Interviewer: The target is a peptidoglycan binding-like domain-containing protein from Hyphomicrobiaceae, or possibly one domain of it: MPCRPGSGPVEVCDGPPIRSNLRRGDNNDQVKTLQCTLKTYYGADLEVDGDFGRGTQAAVRAFQKKNGLSADGVVGNKTLEALL

The starting antibody Fv is: VH: QVQLQQSDAELVKPGASVKISCKASGYTYNAFIIHWVKQKPEQGLEWIGYIISLNGRTKYNEKFKGKATLTADKSSSTAYMQLNSLTSEDSAVYFCKMKLLRYWGQGTTLTVSS VL: DIVMTQSQKFMSTSLGNRVSVTCKASQNINAYLAWFQQKPGQSPKTLIYSASNRLSGVPDRFTGSGSGTDFTLTINNVQSEDLAEYFCQQYNSNPLTFGGGTKLEIK

A model of the two together, with the target as the first chain:
Amino acid sequence: MPCRPGSGPVEVCDGPPIRSNLRRGDNNDQVKTLQCTLKTYYGADLEVDGDFGRGTQAAVRAFQKKNGLSADGVVGNKTLEALL
Amino acid sequence: QVQLQQSDAELVKPGASVKISCKASGYTYNAFIIHWVKQKPEQGLEWIGYIISLNGRTKYNEKFKGKATLTADKSSSTAYMQLNSLTSEDSAVYFCKMKLLRYWGQGTTLTVSS
Amino acid sequence: DIVMTQSQKFMSTSLGNRVSVTCKASQNINAYLAWFQQKPGQSPKTLIYSASNRLSGVPDRFTGSGSGTDFTLTINNVQSEDLAEYFCQQYNSNPLTFGGGTKLEIK
Repeated sequence: MPCRPGSGPVEVCDGPPIRSNLRRGDNNDQVKTLQCTLKTYYGADLEVDGDFGRGTQAAVRAFQKKNGLSADGVVGNKTLEALL
Repeated sequence: QVQLQQSDAELVKPGASVKISCKASGYTYNAFIIHWVKQKPEQGLEWIGYIISLNGRTKYNEKFKGKATLTADKSSSTAYMQLNSLTSEDSAVYFCKMKLLRYWGQGTTLTVSS
Repeated sequence: DIVMTQSQKFMSTSLGNRVSVTCKASQNINAYLAWFQQKPGQSPKTLIYSASNRLSGVPDRFTGSGSGTDFTLTINNVQSEDLAEYFCQQYNSNPLTFGGGTKLEIK
């Protein structure tokens, strides 16, 4: 069975730790960890595919708004602090 | 303001089991992760494992598999750690903490004495 | 398991001085290191994450540095309330592991 996008039930997020400065256009395993974290712990409706696209940006903005942060869609230090 | 309230100190005999609770309040999301940490006097801290409140999924430090069992009750926002087959080596302060880096409980002192 | 070593178990200093607490990882942990402060009888408190990022509310006299295997927590202008034990913790990989701690005393 070929690898499938992360559309299954809520999963444990065991990828590399999220770093600061993740943003739209990034494609890597840290983005997978971010997507999993937003999906699992913060209720985002996201595919865990490692591609920081429009959907991931919207989920980050929603998280930022709920946490009283500037909703720029970029995982800066303040957003990372709130996530961790 | 997030608070983690742990159950009271326990004094138990060797061979018994104990269940320590950690109740979360002030958290506005449906799911949270609770880590458990052991601290013995004059020793460092040891990570026991974590549990995700939403689905009960766990990850354990291999050292604590069979010793600790982590559970959660999502409806009461409470995580639990059961420690089995207690010996004097289990005497310690046990902390719960929410997330990797933030929100520590006040600690629960476990004393195992004959 | 990644072993975290804090080679100094005790350090003594005077008010106003600068002290450095060191932490060494047994293998590369990039910058995935946190520093905790624990005062007697209290729960630990996070000071630094990602090796150098101060948590909100932590005084700027606390600074973290290093990457890879060698890390330092520096306390500038030591205050009486800094009397505590300091632990490093790696979160690069499971199991999460802590250094053995460094107790800071003020003479």

Designer: All structures and binding effects here are inferred by computation, not observed.

Interviewer: Numbering the heavy chain (HC) and light chain (LC) sequentially, step one changes HC Lys99 to Ile and LC Tyr32 to Ile. What do those residues touch?

Designer: Lys99 hydrogen-bonds to target Tyr42 and the Ala82 backbone, and lies against Tyr42 and Leu84. Tyr32 rests on target Pro17, bonding to its backbone and to Gln30. Predicted binding is greatly reduced, with no reliable pose. Isoleucine cannot make those side-chain bonds, though either substitution could be responsible.

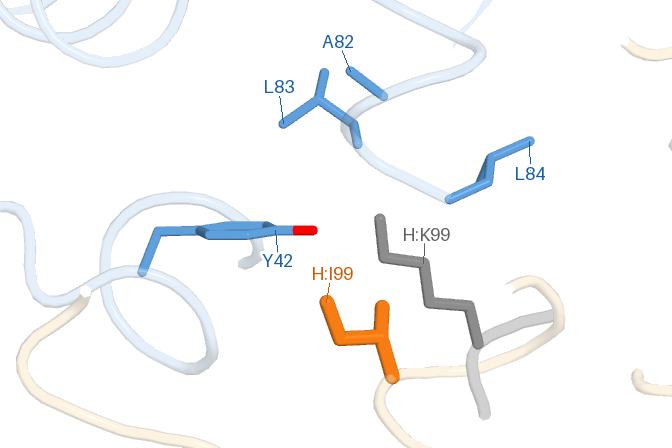
HC Lys99 to Ile near target Tyr42, Ala82 and Leu84, with the old side chain gray, the new orange and the target blue. Here and below, any dashes link polar atoms that lie close in one sampled model; only those that persist from model to model count as bonds in the text.

Interviewer: What about HC Leu101 to Arg, LC Tyr32 to Phe and LC Ser56 to Met?

Designer: Leu101 holds target Leu84 through packing and a backbone hydrogen bond, Tyr32 covers Pro17, and Ser56 bonds to target Lys78 and Glu81. The set greatly reduces predicted binding and leaves no dependable pose. Charge at a greasy contact, or losing the serine hydroxyl, may be the cost.

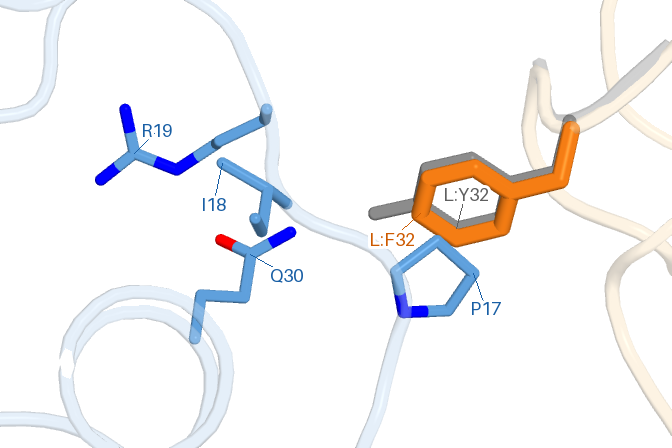
LC Tyr32 to Phe, overlaid on the parent pose near target Pro17 and Gln30.

Interviewer: Step three pairs LC Tyr32 to Phe with HC Tyr27 to Leu and HC Ala31 to Leu.

Designer: Besides Tyr32's contacts with target Pro17 and Gln30, Tyr27 grazes target Tyr41 and Tyr42, and Ala31 sits against Tyr41. Predicted binding is sharply reduced. No clear pose emerges, but leucine may be too bulky for the alanine's place.

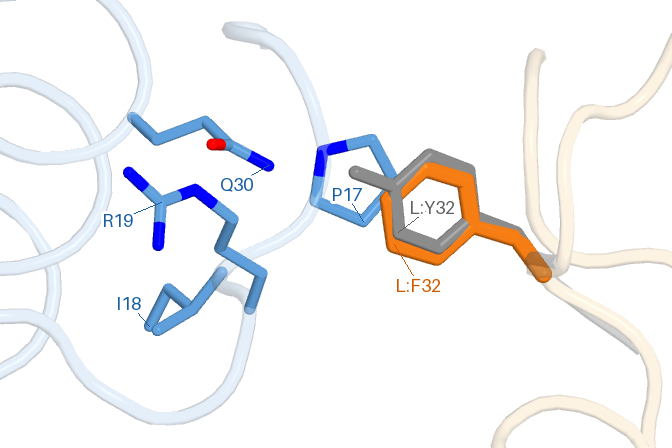
LC Tyr32 to Phe, superimposed on the parent pose beside target Pro17, Ile18 and Gln30.

Interviewer: And HC Lys99 to Asn with HC Leu101 to Tyr?

Designer: Both original residues lie against target Leu84, and the lysine also bonds to Tyr42 and Ala82. Modelled binding is much reduced, and the placement is uncertain. Asparagine probably lacks lysine's reach, while tyrosine may crowd the target's terminal leucine.

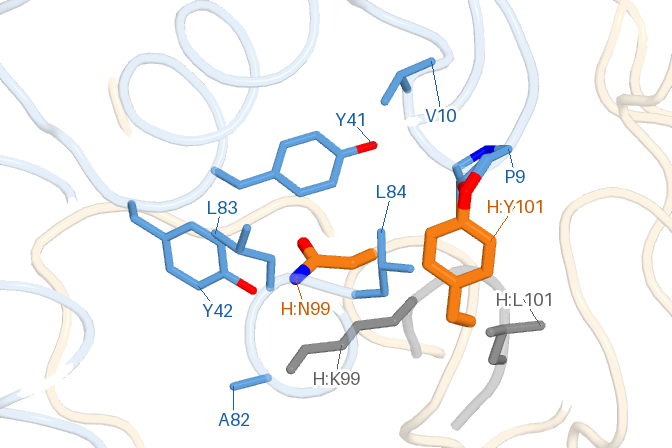
HC Lys99 to Asn and HC Leu101 to Tyr near target Tyr42, Ala82 and Leu84.

Interviewer: Step five takes HC Tyr27 to Ile and LC Ser56 to Asn.

Designer: Tyr27 only brushes target Tyr41 and Tyr42, while Ser56 bonds to Lys78 and Glu81. The result is greatly reduced predicted binding, without a trustworthy pose. Asparagine is polar but may not match serine's geometry, and Tyr27 could be supporting its own loop.

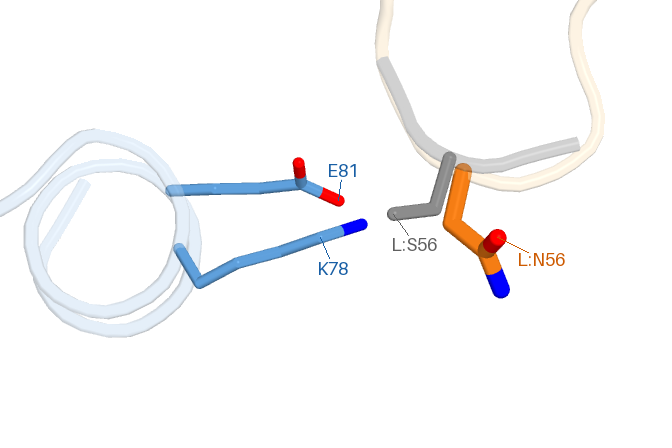
LC Ser56 to Asn, overlaid on the parent pose near target Lys78 and Glu81.

Interviewer: How about HC Tyr29 to His and LC Ser56 to Trp?

Designer: Tyr29 nestles among target Tyr42, Phe63 and Lys66 and bonds to Asn67; Ser56 has its bonds to Lys78 and Glu81. Predicted binding is heavily reduced, and no pose is convincing. Histidine offers less hydrophobic surface, and tryptophan may overfill a small polar site.

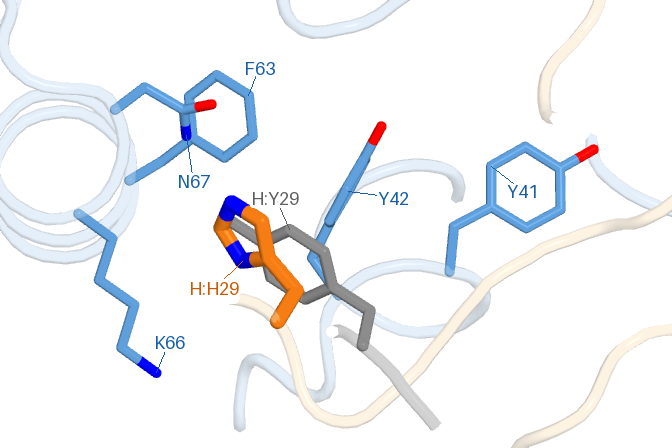
HC Tyr29 to His near target Tyr42, Phe63, Lys66 and Asn67.

Interviewer: Step seven tries HC Tyr29 to Leu and LC Tyr49 to Trp.

Designer: Tyr29 occupies that niche beside target Tyr42. Tyr49, a framework residue, lies on target Leu80 and Glu81 and bonds to the Asn77 backbone. Predicted binding is essentially unchanged, so the parent sequence stays. Leu29 keeps only the Tyr42 contact, while Trp49 spreads across Asn77, Leu80, Glu81 and Leu84. The larger ring may offset the lost hydrogen bonds, or both substitutions may simply be tolerated.

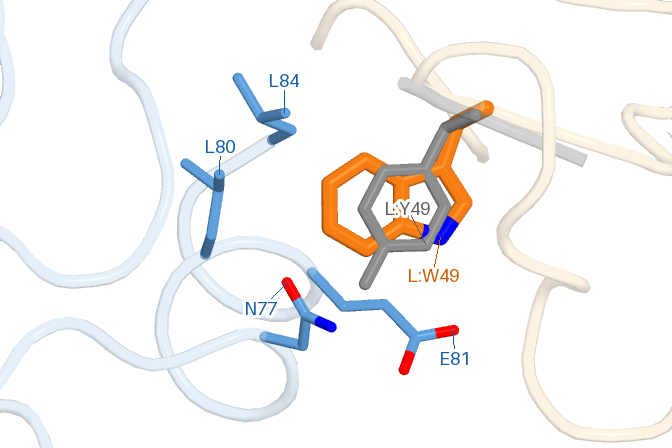
LC Tyr49 to Trp near target Asn77, Leu80, Glu81 and Leu84.

Interviewer: What happens with HC Tyr29 to Phe, HC Leu100 to Gly and LC Tyr49 to Glu?

Designer: Tyr29's hydroxyl reaches target Asn67, Leu100 pairs backbones with target Leu84, and Tyr49 covers Leu80 and Glu81. Together the substitutions greatly reduce predicted binding, giving no reliable pose. Step seven tolerates losing the Asn67 bond, so likelier causes are glycine loosening the loop or glutamate repelling Glu81.

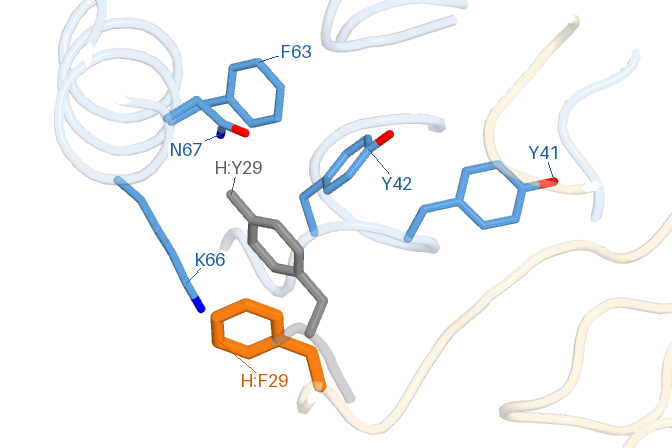
HC Tyr29 to Phe, overlaid on the parent pose near target Tyr42, Phe63 and Asn67.

Interviewer: Step nine is HC Leu100 to Val with LC Ser56 to Met.

Designer: Leu100 meets target Leu84 through its backbone, and Ser56 bonds to Lys78 and Glu81. Expected binding is strongly reduced, with the pose unresolved. Valine's branching could distort the backbone pairing, and methionine lacks serine's hydroxyl.

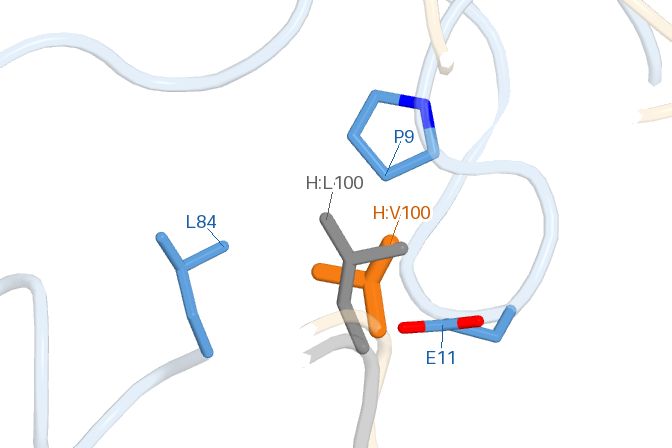
HC Leu100 to Val near target Pro9, Glu11 and Leu84.

Interviewer: Then HC Ile33 to Asp, LC Tyr49 to Ser and LC Asn94 to Thr?

Designer: Ile33 leans on target Tyr41, Tyr49 covers Leu80 and Glu81, and Asn94 skims Asp14. Predicted binding is greatly reduced, and no firm pose results. Aspartate and serine both give up packing surface, which may explain it.

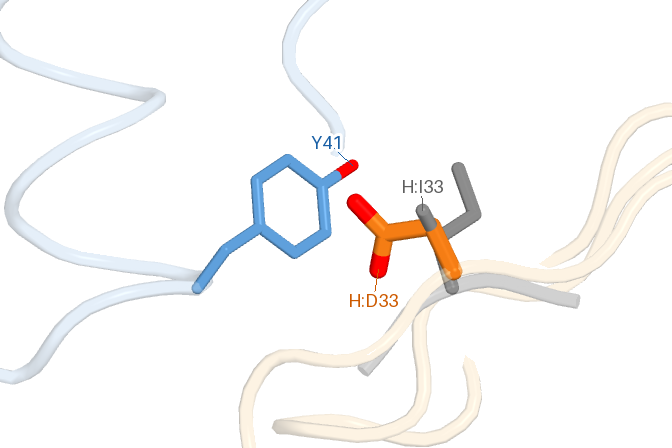
HC Ile33 to Asp, overlaid on the parent pose beside target Tyr41.

Interviewer: Step eleven brings HC Ile33 to Arg, HC Arg57 to Tyr and LC Asn94 to Ser.

Designer: Ile33 contacts target Tyr41, Arg57 grazes Val10 and Val12, and Asn94 is just within reach of Asp14. Predicted binding is improved, and this becomes the parent sequence. Arg33 still lies against Tyr41 and adds hydrogen bonds to it and the Val12 backbone. Tyr57 settles on Val12, while Ser94 makes no lasting contact. Arginine's long, polar-tipped chain and a ring against valine both plausibly help.

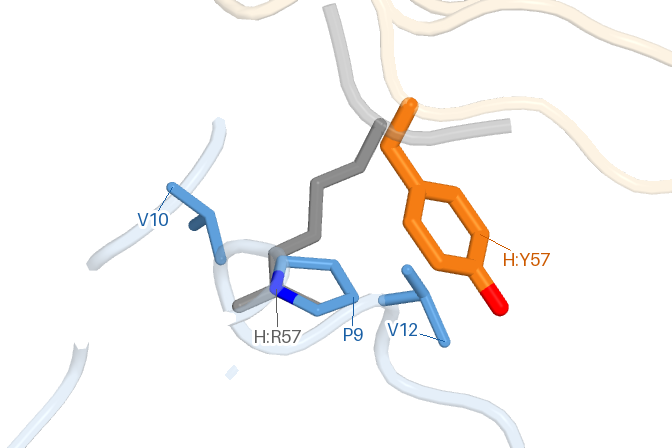
HC Arg57 to Tyr near target Pro9, Val10 and Val12.

Interviewer: On that parent, what do HC Leu101 to His and LC Ser56 to Asp do?

Designer: Leu101 grips target Leu84, and Ser56 bonds to Lys78 and Glu81. Predicted binding is sharply reduced, with no credible pose. Histidine may suit the leucine contact poorly, and aspartate puts negative charge beside Glu81.

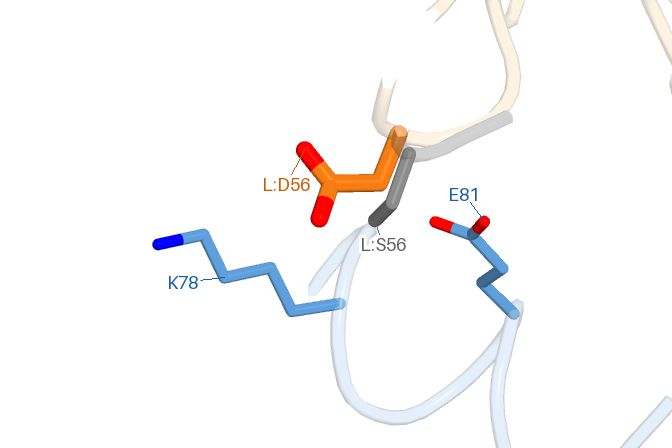
LC Ser56 to Asp near target Lys78 and Glu81.

Interviewer: Step thirteen changes HC Tyr27 to Asp and LC Tyr49 to Glu.

Designer: Tyr27 brushes target Tyr42; Tyr49 bonds to the Asn77 backbone and covers Leu80, Glu81 and Leu84. Modelled binding is greatly reduced, and the pose is unsettled. As in step eight, an acid seems ill suited to this hydrophobic and acidic patch, though Asp27 may contribute.

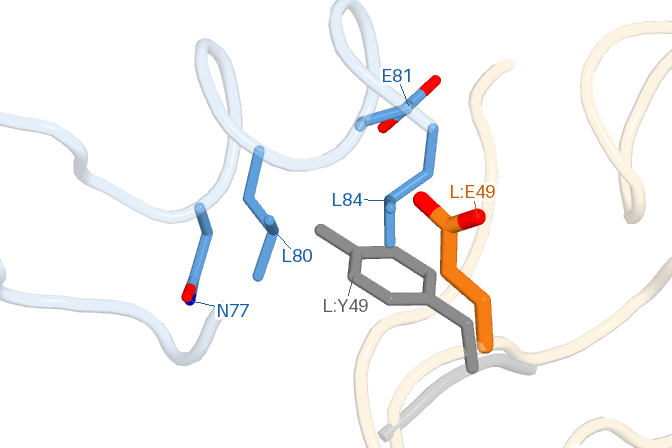
LC Tyr49 to Glu, overlaid on the parent pose near target Leu80, Glu81 and Leu84.

Interviewer: And LC Tyr32 to Phe with LC Ser94 to Lys?

Designer: Tyr32 rests on target Pro17, bonding to its backbone and Gln30, while Ser94 has no steady partner. Predicted binding is greatly improved, and both substitutions enter the parent sequence. Phe32 keeps the Pro17 packing without the hydrogen bonds, and Lys94 forms a salt bridge with target Asp14. That charge pair is the likely gain, though it is not isolated. This also suggests the other substitutions drive the losses in steps two and three.

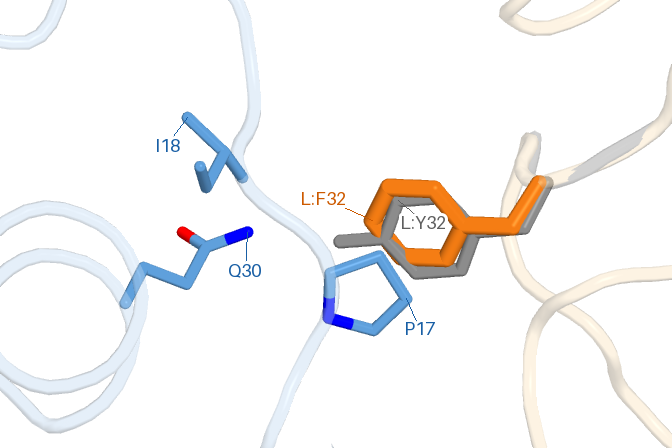
LC Tyr32 to Phe near target Pro17, Ile18 and Gln30.

Interviewer: Step fifteen takes HC Arg33 to Ile, LC Tyr49 to Phe and LC Lys94 to Thr.

Designer: In this parent, Arg33 and Lys94 both form salt bridges with target Asp14, Arg33 also bonds to Tyr41, and Tyr49 bonds to the Asn77 backbone. Predicted binding is reduced. Ile33 retains only packing on Tyr41, Phe49 only packing on Leu80 and Glu81, and Thr94 has no stable contact. Leaving Asp14 without its positive partners is probably the main cost.

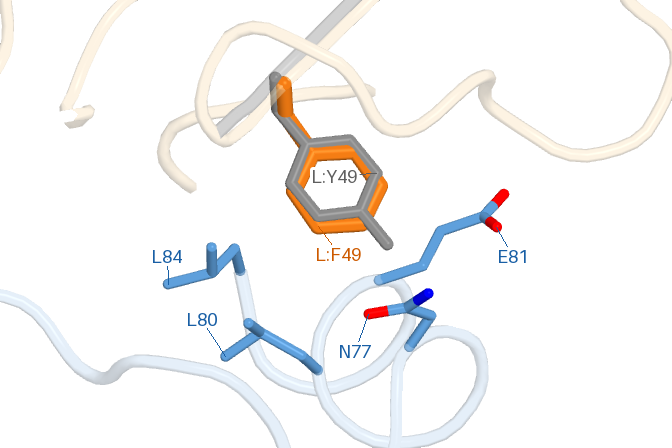
LC Tyr49 to Phe near target Asn77, Leu80 and Glu81.

Interviewer: What about HC Ile52 to Val and LC Leu55 to Ile?

Designer: Ile52 sits against target Val10 and Tyr41, and Leu55 against Glu81. The pair improves predicted binding and is carried into the parent sequence. Both new residues keep the same partners, and HC Thr28 gains packing against target Lys66. A subtle adjustment of fit is possible, but the contacts do not really explain the gain.

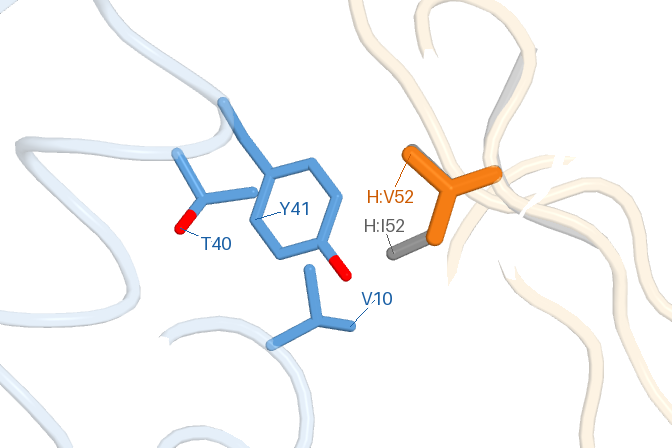
HC Ile52 to Val near target Val10, Thr40 and Tyr41.

Interviewer: Step seventeen tries HC Ala31 to His, HC Phe32 to Ile and LC Ala31 to Leu.

Designer: HC Ala31 lies against target Tyr41, HC Phe32 grazes it, and LC Ala31 has no steady contact. Predicted binding is reduced. His31 only skims Thr40 and Tyr41, Ile32 still grazes Tyr41, and LC Leu31 finds no partner. HC Thr28 also loses its packing on target Lys66, suggesting that the loop shifts.

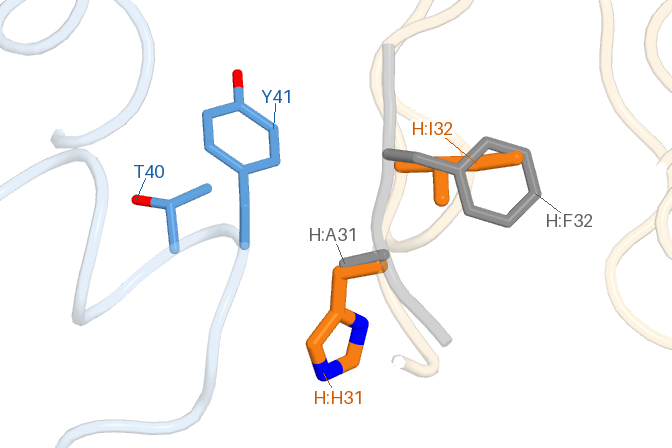
HC Ala31 to His and HC Phe32 to Ile near target Thr40 and Tyr41.

Interviewer: Which design is best overall?

Designer: The one from step sixteen, with greatly improved predicted binding over the start and a confidently modelled interface. It carries HC Arg33, Val52 and Tyr57, and LC Phe32, Ile55 and Lys94: VH: QVQLQQSDAELVKPGASVKISCKASGYTYNAFRIHWVKQKPEQGLEWIGYIVSLNGYTKYNEKFKGKATLTADKSSSTAYMQLNSLTSEDSAVYFCKMKLLRYWGQGTTLTVSS VL: DIVMTQSQKFMSTSLGNRVSVTCKASQNINAFLAWFQQKPGQSPKTLIYSASNRISGVPDRFTGSGSGTDFTLTINNVQSEDLAEYFCQQYNSKPLTFGGGTKLEIK

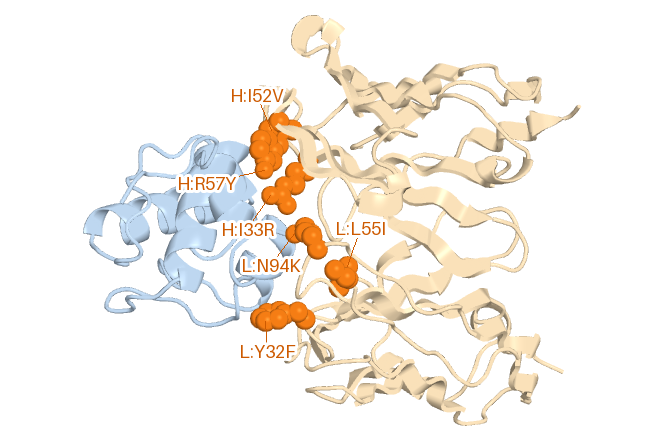
The final complex, with the target pale blue, the binder pale orange and side chains that differ from the start as orange spheres.

Interviewer: What does this target want from a binder?

Designer: The predictions favor long, positive side chains at HC 33 and LC 94 around target Asp14, which HC Tyr50 also engages. They favor hydrophobic packing by HC Val52 and Tyr57 on target Val10, a small HC 31 against Tyr41, and HC Tyr29 beside Tyr42. Target Pro17 takes the rings of LC Phe32 and Tyr91, with no apparent need for a hydroxyl at 32.

At the target's C-terminal end, the predictions favor keeping HC Lys99, Leu100 and Leu101 around Leu84, and HC Arg102, LC Ser56 and an aromatic LC 49 around Glu81. They disfavor acids near Glu81, bulk at HC 31 and replacing HC Tyr27. Since every step combines substitutions, each preference remains an inference.